Interviewer: The starting design is an 89-residue minibinder against a bacterial RES domain-containing protein.

Target: MHVYRITTTRYSRDLSGTGARLYGGRWNPKGISVVYTAESRALATVEYLVHVPLSLVPRDLSLVTLQLPDAIPWTTVALADLPANWRDYPAPSTLADLGAQWASAQETLALRVPSAVVAQEYNVLLNPLHPDMSHVTIVQVDPYQFDPRLLR

Starting binder: QTTIDRAMDQLMRILAFLIPDIKLGGRLWAEYTEEELLRYLERRYPREIRRILRKIRRVRGTSRRSRRRRRRLERELIRLIIKMIEEIQ

In silico complex, binder last:
């Protein structure tokens, strides 16, 4: 299975989850390493643009394609289990607590979570400390540019 | 002051995406509070930082025009700081 991540090119091979660990995210508190990916290139694109305004997008982006092991169990977060305000900004802390519990348990490599941006689609969180993380491979790194019509 | 606080919060989130492990003065920039980071940059670039902060503080009111001006200045501050951090490297 492929998942996708947009980064500055300098960090295109970095799967440490350092940014999430230092700053926290919707699904992890500060101090917990997580790699955020999307199930599609289009979802990765819109997720990036929510964090970085188009006018501030750097020129040196890469689209990273990751291959996940075929036979690993997943944990999936169901919409029905989330608080009504799960899409709010700032997010309810319950979401970060769920991610911390999943990361600490180390039962699964991947946590499949609904996207706050496109609620019918999913992001895939990877635990860089999980033993199966060594089986995740970077299969492609492409120079990435947003369509210039998005900048209009 | 709320405008500056919003801009610095957004900046920290953007930097987490762009350059999470960079150091300023031998210290991971992520270990800085927003206030400490702004003070560090103001000491190094006093004219540039003071000028943009003055522009931000002069915007008054809650009109659509004032809100638009604040957002433009927030982006200008963020872009300026990213450029400064890149120059330090």
């Amino acid at each position: 299975m492929h998942v996708y991540r947009i980064t500055t090119t300098r960090y295109s091979r970095d799967l440490s989850g350092t940014g999430a660990r230092l700053y926290g995210g919707r699904w992890n508190p500060k101090g917990i390493s997580v790699v955020y990916t999307a199930e599609s290139r289009a979802l990765a694109t819109v997720e990036y643009l929510v964090h970085v305004p188009l006018s501030l997008v750097p020129r040196d982006l890469s689209l990273v394609t990751l291959q996940l092991p075929d036979a690993i169990p997943w944990t999936t977060v169901a919409l029905a289990d989330l608080p009504a305000n799960w899409r709010d900004y700032p997010a309810p802390s319950t979401l970060a607590d769920l991610g911390a519990q999943w990361a600490s348990a180390q039962e699964t490599l991947a946590l499949r979570v609904p996207s706050a941006v496109v609620a019918q689609e999913y992001n895939v969180l990877l635990n860089p400390l999980h033993p199966d993380m060594s089986h995740v491979t970077i299969v492609q790194v492409d120079p990435y540019q947003f369509d210039p019509r998005l900048l209009r | 002051q709320t405008t500056i606080d919003r801009a610095m919060d957004q900046l920290m989130r953007i930097l987490a995406f762009l350059i999470p492990d960079i150091k300023l003065g031998g210290r991971l920039w992520a270990e800085y509070t927003e206030e400490e980071l702004l003070r560090y940059l103001e000491r190094r670039y006093p004219r540039e930082i003071r000028r943009i902060l003055r522009k931000i503080r002069r915007v008054r009111g809650t009109s659509r025009r004032s809100r638009r001006r604040r957002r433009r200045l927030e982006r200008e501050l963020i872009r300026l700081i990213i450029k400064m951090i890149e120059e330090i490297q």

How does it sit?

Designer: All structures and binding effects here are computed, not measured. The binder's first helix lies against target Tyr23, Thr8 and the stretch from Tyr48 to Pro58. The following loop meets target Tyr11, Gly19, Leu22 and Tyr23, while the fourth helix reaches target Ser55 and Leu56.

Interviewer: In the first helix, binder Ile14 rests against target Pro53. What does I14Y do?

Designer: Predicted affinity decreases, and the binder's placement becomes uncertain. A tyrosine ring may be too bulky for this spot.

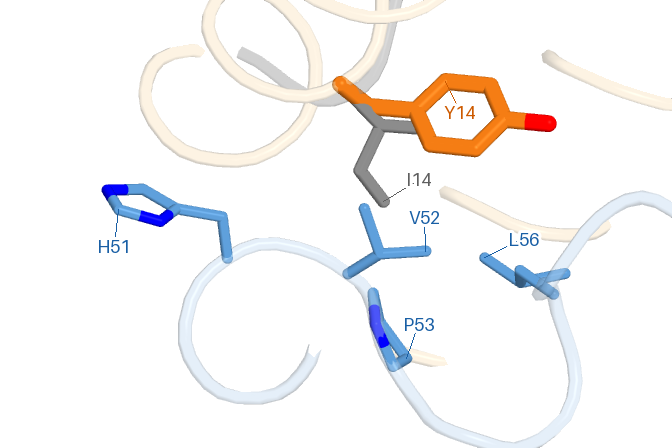
I14Y, with the old side chain in gray, the new one in orange, and target His51, Val52, Pro53 and Leu56 in blue. Each close-up shows one of several predicted models, with close polar atoms joined by dashes; the text follows the consensus of the predictions, so the two can differ.

Interviewer: Binder Ala16, on the same helix, touches target Tyr23. What about A16W?

Designer: That design is expected to be a weaker binder. It has no reliable docking position, possibly because tryptophan cannot fit where a methyl group sits.

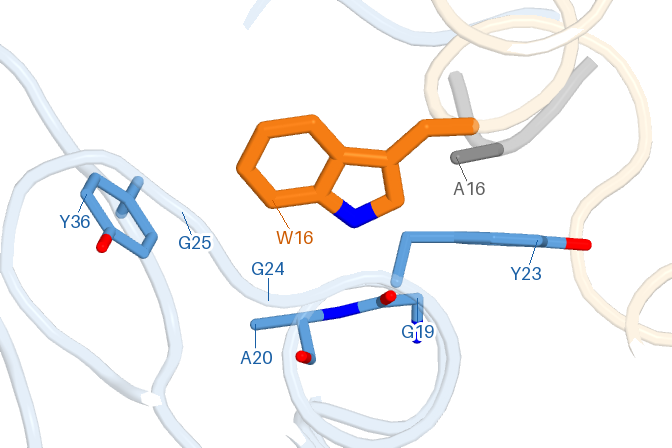
A16W beside target Gly19, Ala20 and Tyr23.

Interviewer: P20T changes the binder's loop proline, which lies against target Tyr11 and Gly19.

Designer: The predicted effect is negative. Threonine's contacts are uncertain, but losing proline's backbone constraint may loosen the loop.

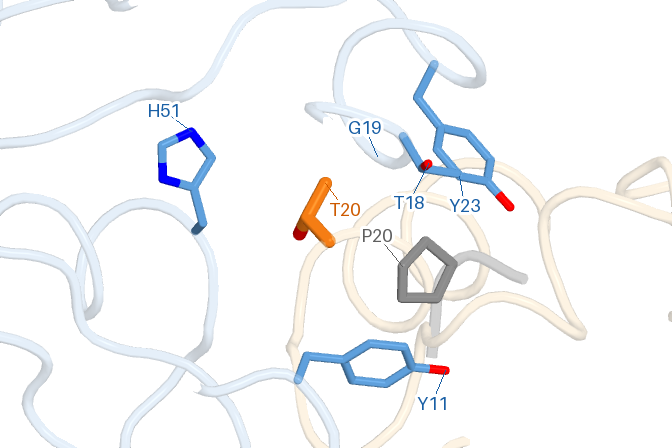
P20T laid onto the starting design's pose, near target Tyr11, Thr18 and Gly19.

Interviewer: On the fourth helix, binder Ile78 meets target Leu56. How does I78D fare?

Designer: Predicted affinity falls, leaving no dependable bound arrangement. A charged carboxylate is probably a poor partner for leucine.

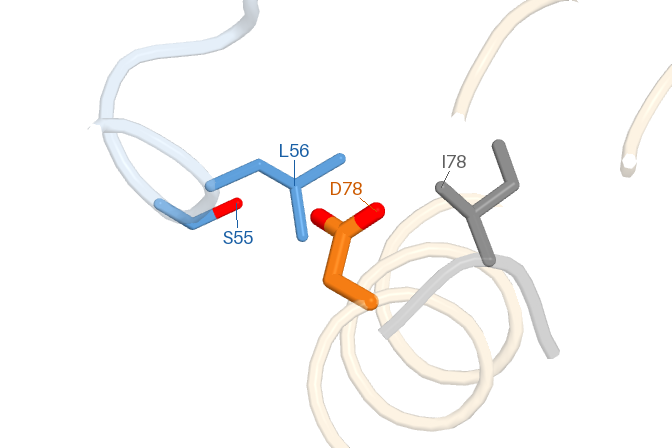
I78D laid onto the starting design's pose, near target Ser55 and Leu56.

Interviewer: Asp21 in the binder's loop leans on target Tyr11 and hydrogen-bonds to it. And with D21M?

Designer: A weaker binder is expected. The complex is poorly defined, though a plausible cause is that methionine cannot replace aspartate's hydrogen bond.

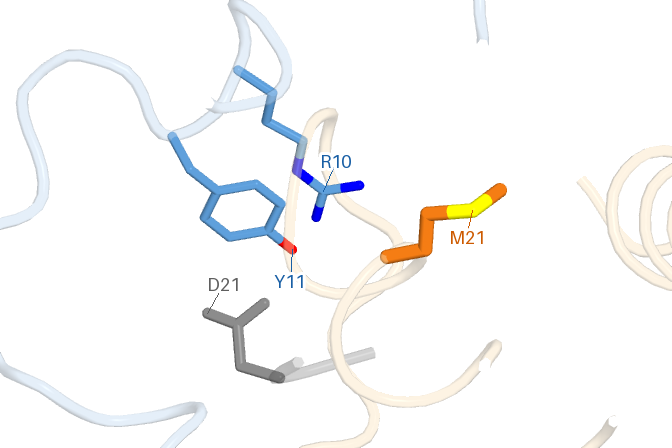
D21M laid onto the starting design's pose, beside target Arg10 and Tyr11.

Interviewer: Binder Arg13, in the first helix, only grazes target Tyr89. What follows from R13L?

Designer: Predicted affinity decreases, and it is unclear where the binder sits. So faint a starting contact does not explain the loss.

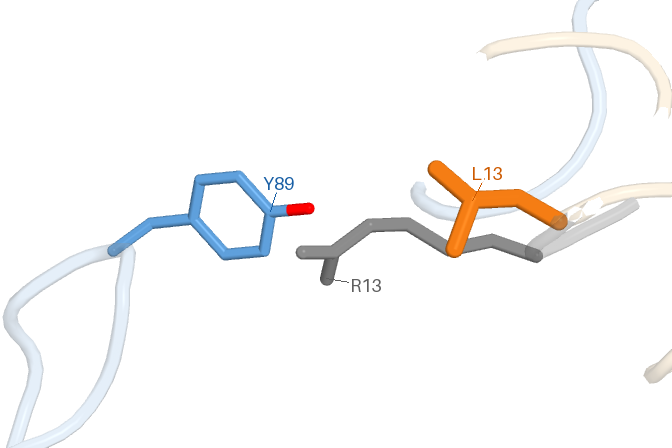
R13L beside target Tyr89.

Interviewer: Binder Leu18 ends that helix, touching target Thr8 and Pro58, with a backbone hydrogen bond to Thr8. What does L18N do?

Designer: Predicted affinity rises sharply, and this becomes the working design. Asparagine keeps those contacts and adds a hydrogen bond to target Tyr48, suggesting that a small polar group suits this site. Elsewhere, binder Asp9 gains a hydrogen bond to target Tyr23, binder Arg13 settles against that ring, and binder Gln10 meets target Pro53. Binder Pro20 and Ala30 lose touch with target Gly19 and Tyr23, respectively. The benefit may partly reflect this wider resettling.

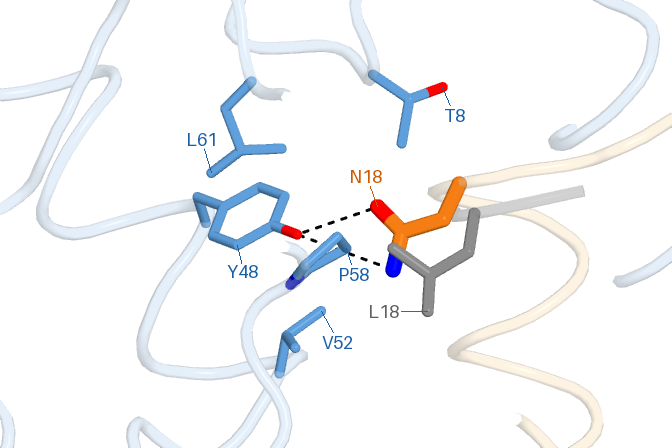
L18N among target Thr8, Tyr48, Val52 and Pro58.

Interviewer: Binder Ile14 now lies against target Val52 and Leu56. What about I14V?

Designer: Predicted affinity is essentially unchanged, so the working design keeps isoleucine. Valine just brushes target Leu56, and binder Arg79 loses its packing there, while binder Phe17 picks up target Tyr48. The position seems to tolerate trimming better than tyrosine's bulk.

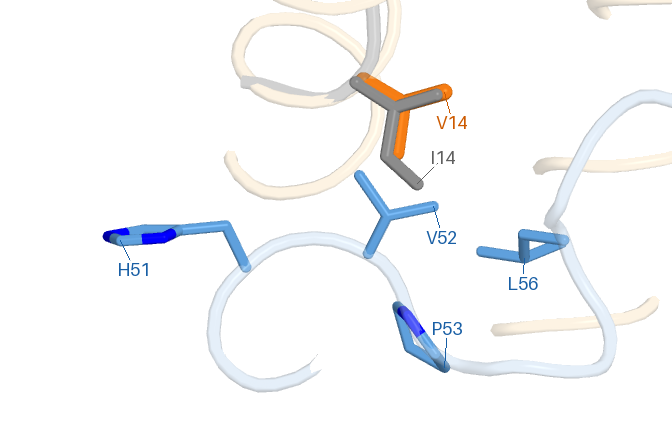
I14V near target Val52, Pro53 and Leu56.

Interviewer: In the working design, Pro20 touches target Tyr11 and Thr18. How does P20R compare?

Designer: It is expected to be a much weaker binder, and cannot be placed reliably. As with threonine, the loop may miss proline's compact, rigid ring.

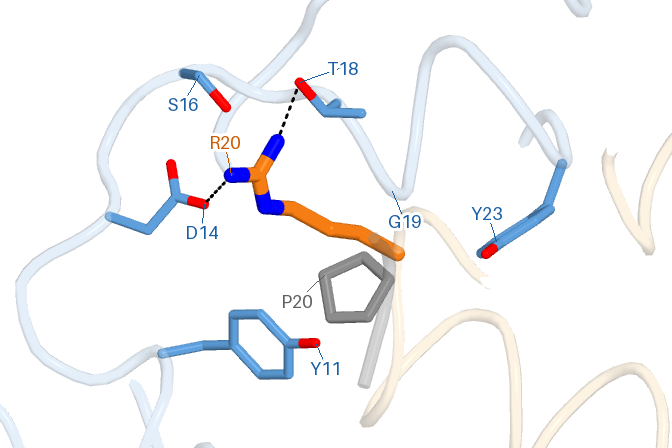
P20R near target Tyr11, Asp14, Thr18 and Gly19.

Interviewer: M12I alters the binder's first helix where methionine rests on target Tyr23.

Designer: Predicted affinity falls steeply. Isoleucine still touches Tyr23, and binder Pro20 and Trp29 even gain contacts. However, binder Asp9 loses its hydrogen bond to that tyrosine, and binder Arg13 loses both its packing there and its hydrogen bond to the target His51 backbone. Branching close to the backbone may shift the helix away from these partners.

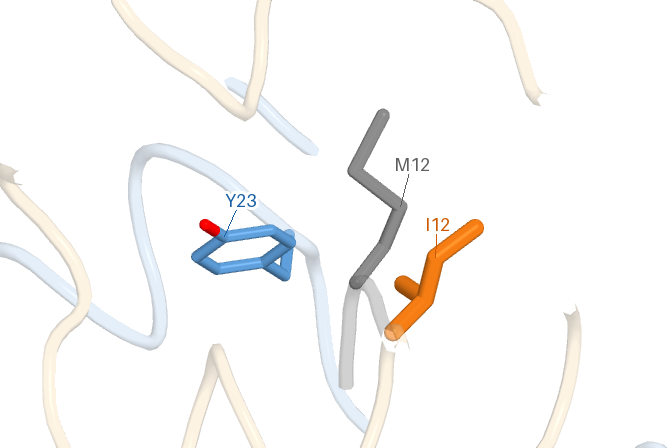
M12I beside target Tyr23.

Interviewer: Binder Ala16 now sits against target Gly19 and Tyr23. What happens with A16T?

Designer: The predicted effect is strongly negative, with no trustworthy placement. Taken with tryptophan, this suggests a gap too tight for much more than alanine.

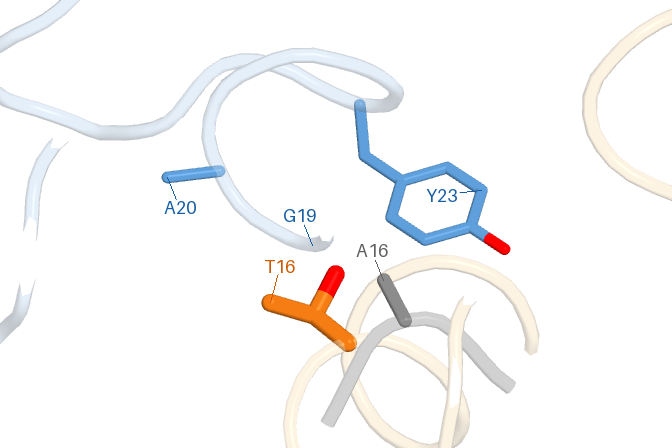
A16T beside target Gly19, Ala20 and Tyr23.

Interviewer: Gln10, on the binder's first helix, contacts target Pro53. And Q10M?

Designer: Predicted affinity increases, and the substitution joins L18N in the working design. Methionine keeps the Pro53 contact, while binder Phe17 gains one with target Tyr48. A nonpolar chain probably suits the proline ring better than an amide does.

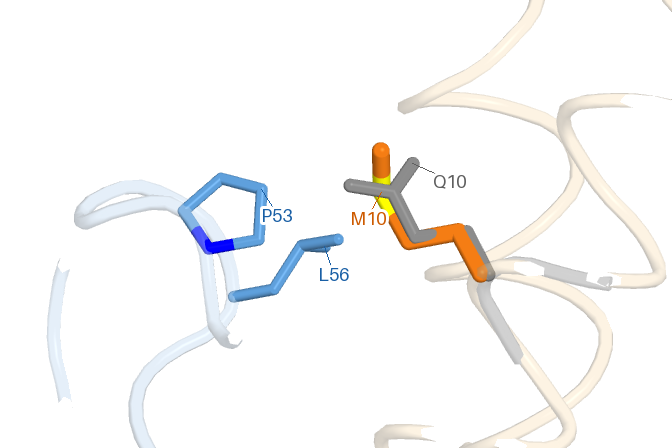
Q10M near target Pro53 and Leu56.

Interviewer: Binder Ile78 still leans on target Leu56. What does I78A give?

Designer: An expected weaker binder, so isoleucine stays. Alanine hardly reaches the leucine. Both this and the aspartate design point to a need for hydrophobic bulk here.

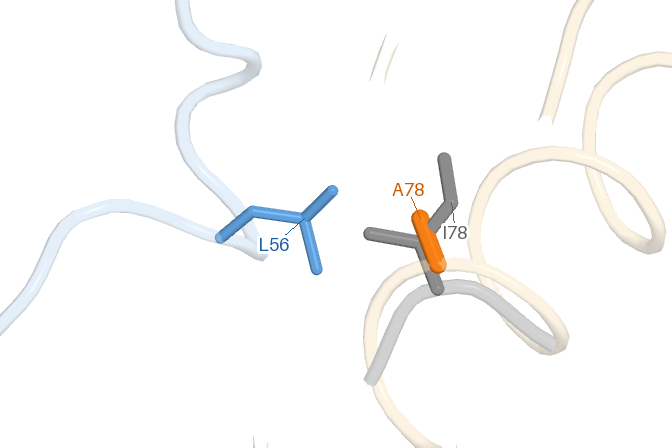
I78A beside target Leu56.

Interviewer: Binder Phe17, in the first helix, nestles among target Tyr48, His51 and Val52. How about F17I?

Designer: The predicted effect is positive, and the working design takes it on. Isoleucine touches the same residues, and Arg75 on the binder's fourth helix now reaches target Leu56. The smaller side chain may let the binder settle closer.

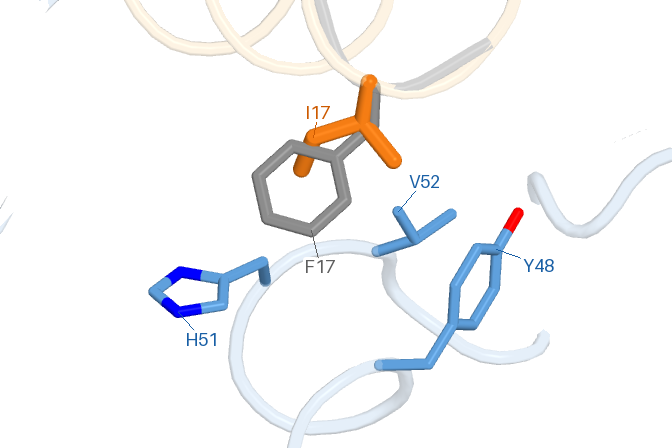
F17I among target Tyr48, His51 and Val52.

Interviewer: Binder Asn18 touches target Thr8 and Pro58 and hydrogen-bonds to Thr8 and Tyr48. What does N18R do?

Designer: Predicted affinity decreases greatly. Arginine keeps the backbone bond to Thr8 and the Pro58 contact, and adds a hydrogen bond to the target Leu56 backbone. But the Tyr48 bond and Thr8 packing disappear, and binder Arg75 leaves Leu56. Leucine also lacks the Tyr48 bond, which supports the inference that it matters.

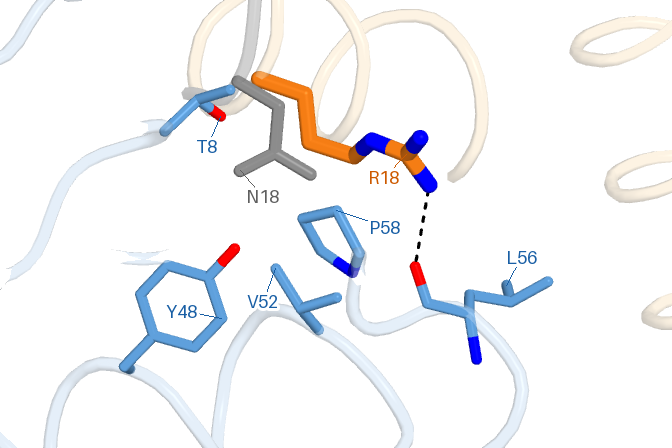
N18R among target Thr8, Tyr48, Leu56 and Pro58.

Interviewer: Which design is best overall?

Designer: The one carrying Q10M, F17I and L18N. It is expected to be a far stronger binder than the start, and its interface is modelled with confidence.

Its sequence: QTTIDRAMDMLMRILAINIPDIKLGGRLWAEYTEEELLRYLERRYPREIRRILRKIRRVRGTSRRSRRRRRRLERELIRLIIKMIEEIQ

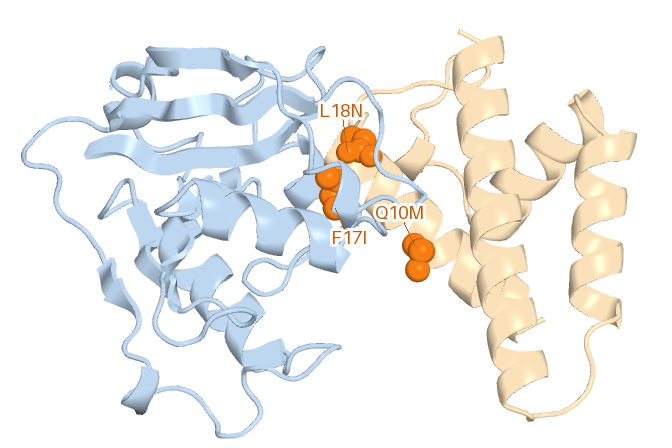
The final complex, with the target in pale blue, the binder in pale orange, and the Q10M, F17I and L18N side chains as orange spheres.

Interviewer: So what does this target want from a binder?

Designer: The predictions favor a closely fitted first helix. On the binder, that means asparagine at 18 to hydrogen-bond with target Tyr48, and nonpolar Met10, Ile14 and Ile17 along the target's Val52, Pro53 and Leu56 patch, with valine tolerated at 14. Around target Tyr23, they favor binder Met12, a small Ala16, and Arg13, which also hydrogen-bonds to target His51 and Tyr89 in the final model. Binder Pro20 and Asp21 hold the loop against target Tyr11, and binder Ile78 supplies hydrophobic cover for target Leu56.

They disfavor extra bulk at binder positions 14 and 16, isoleucine at 12, leucine at 13, arginine at 18, replacing the loop's proline or aspartate, and a small or charged residue at 78.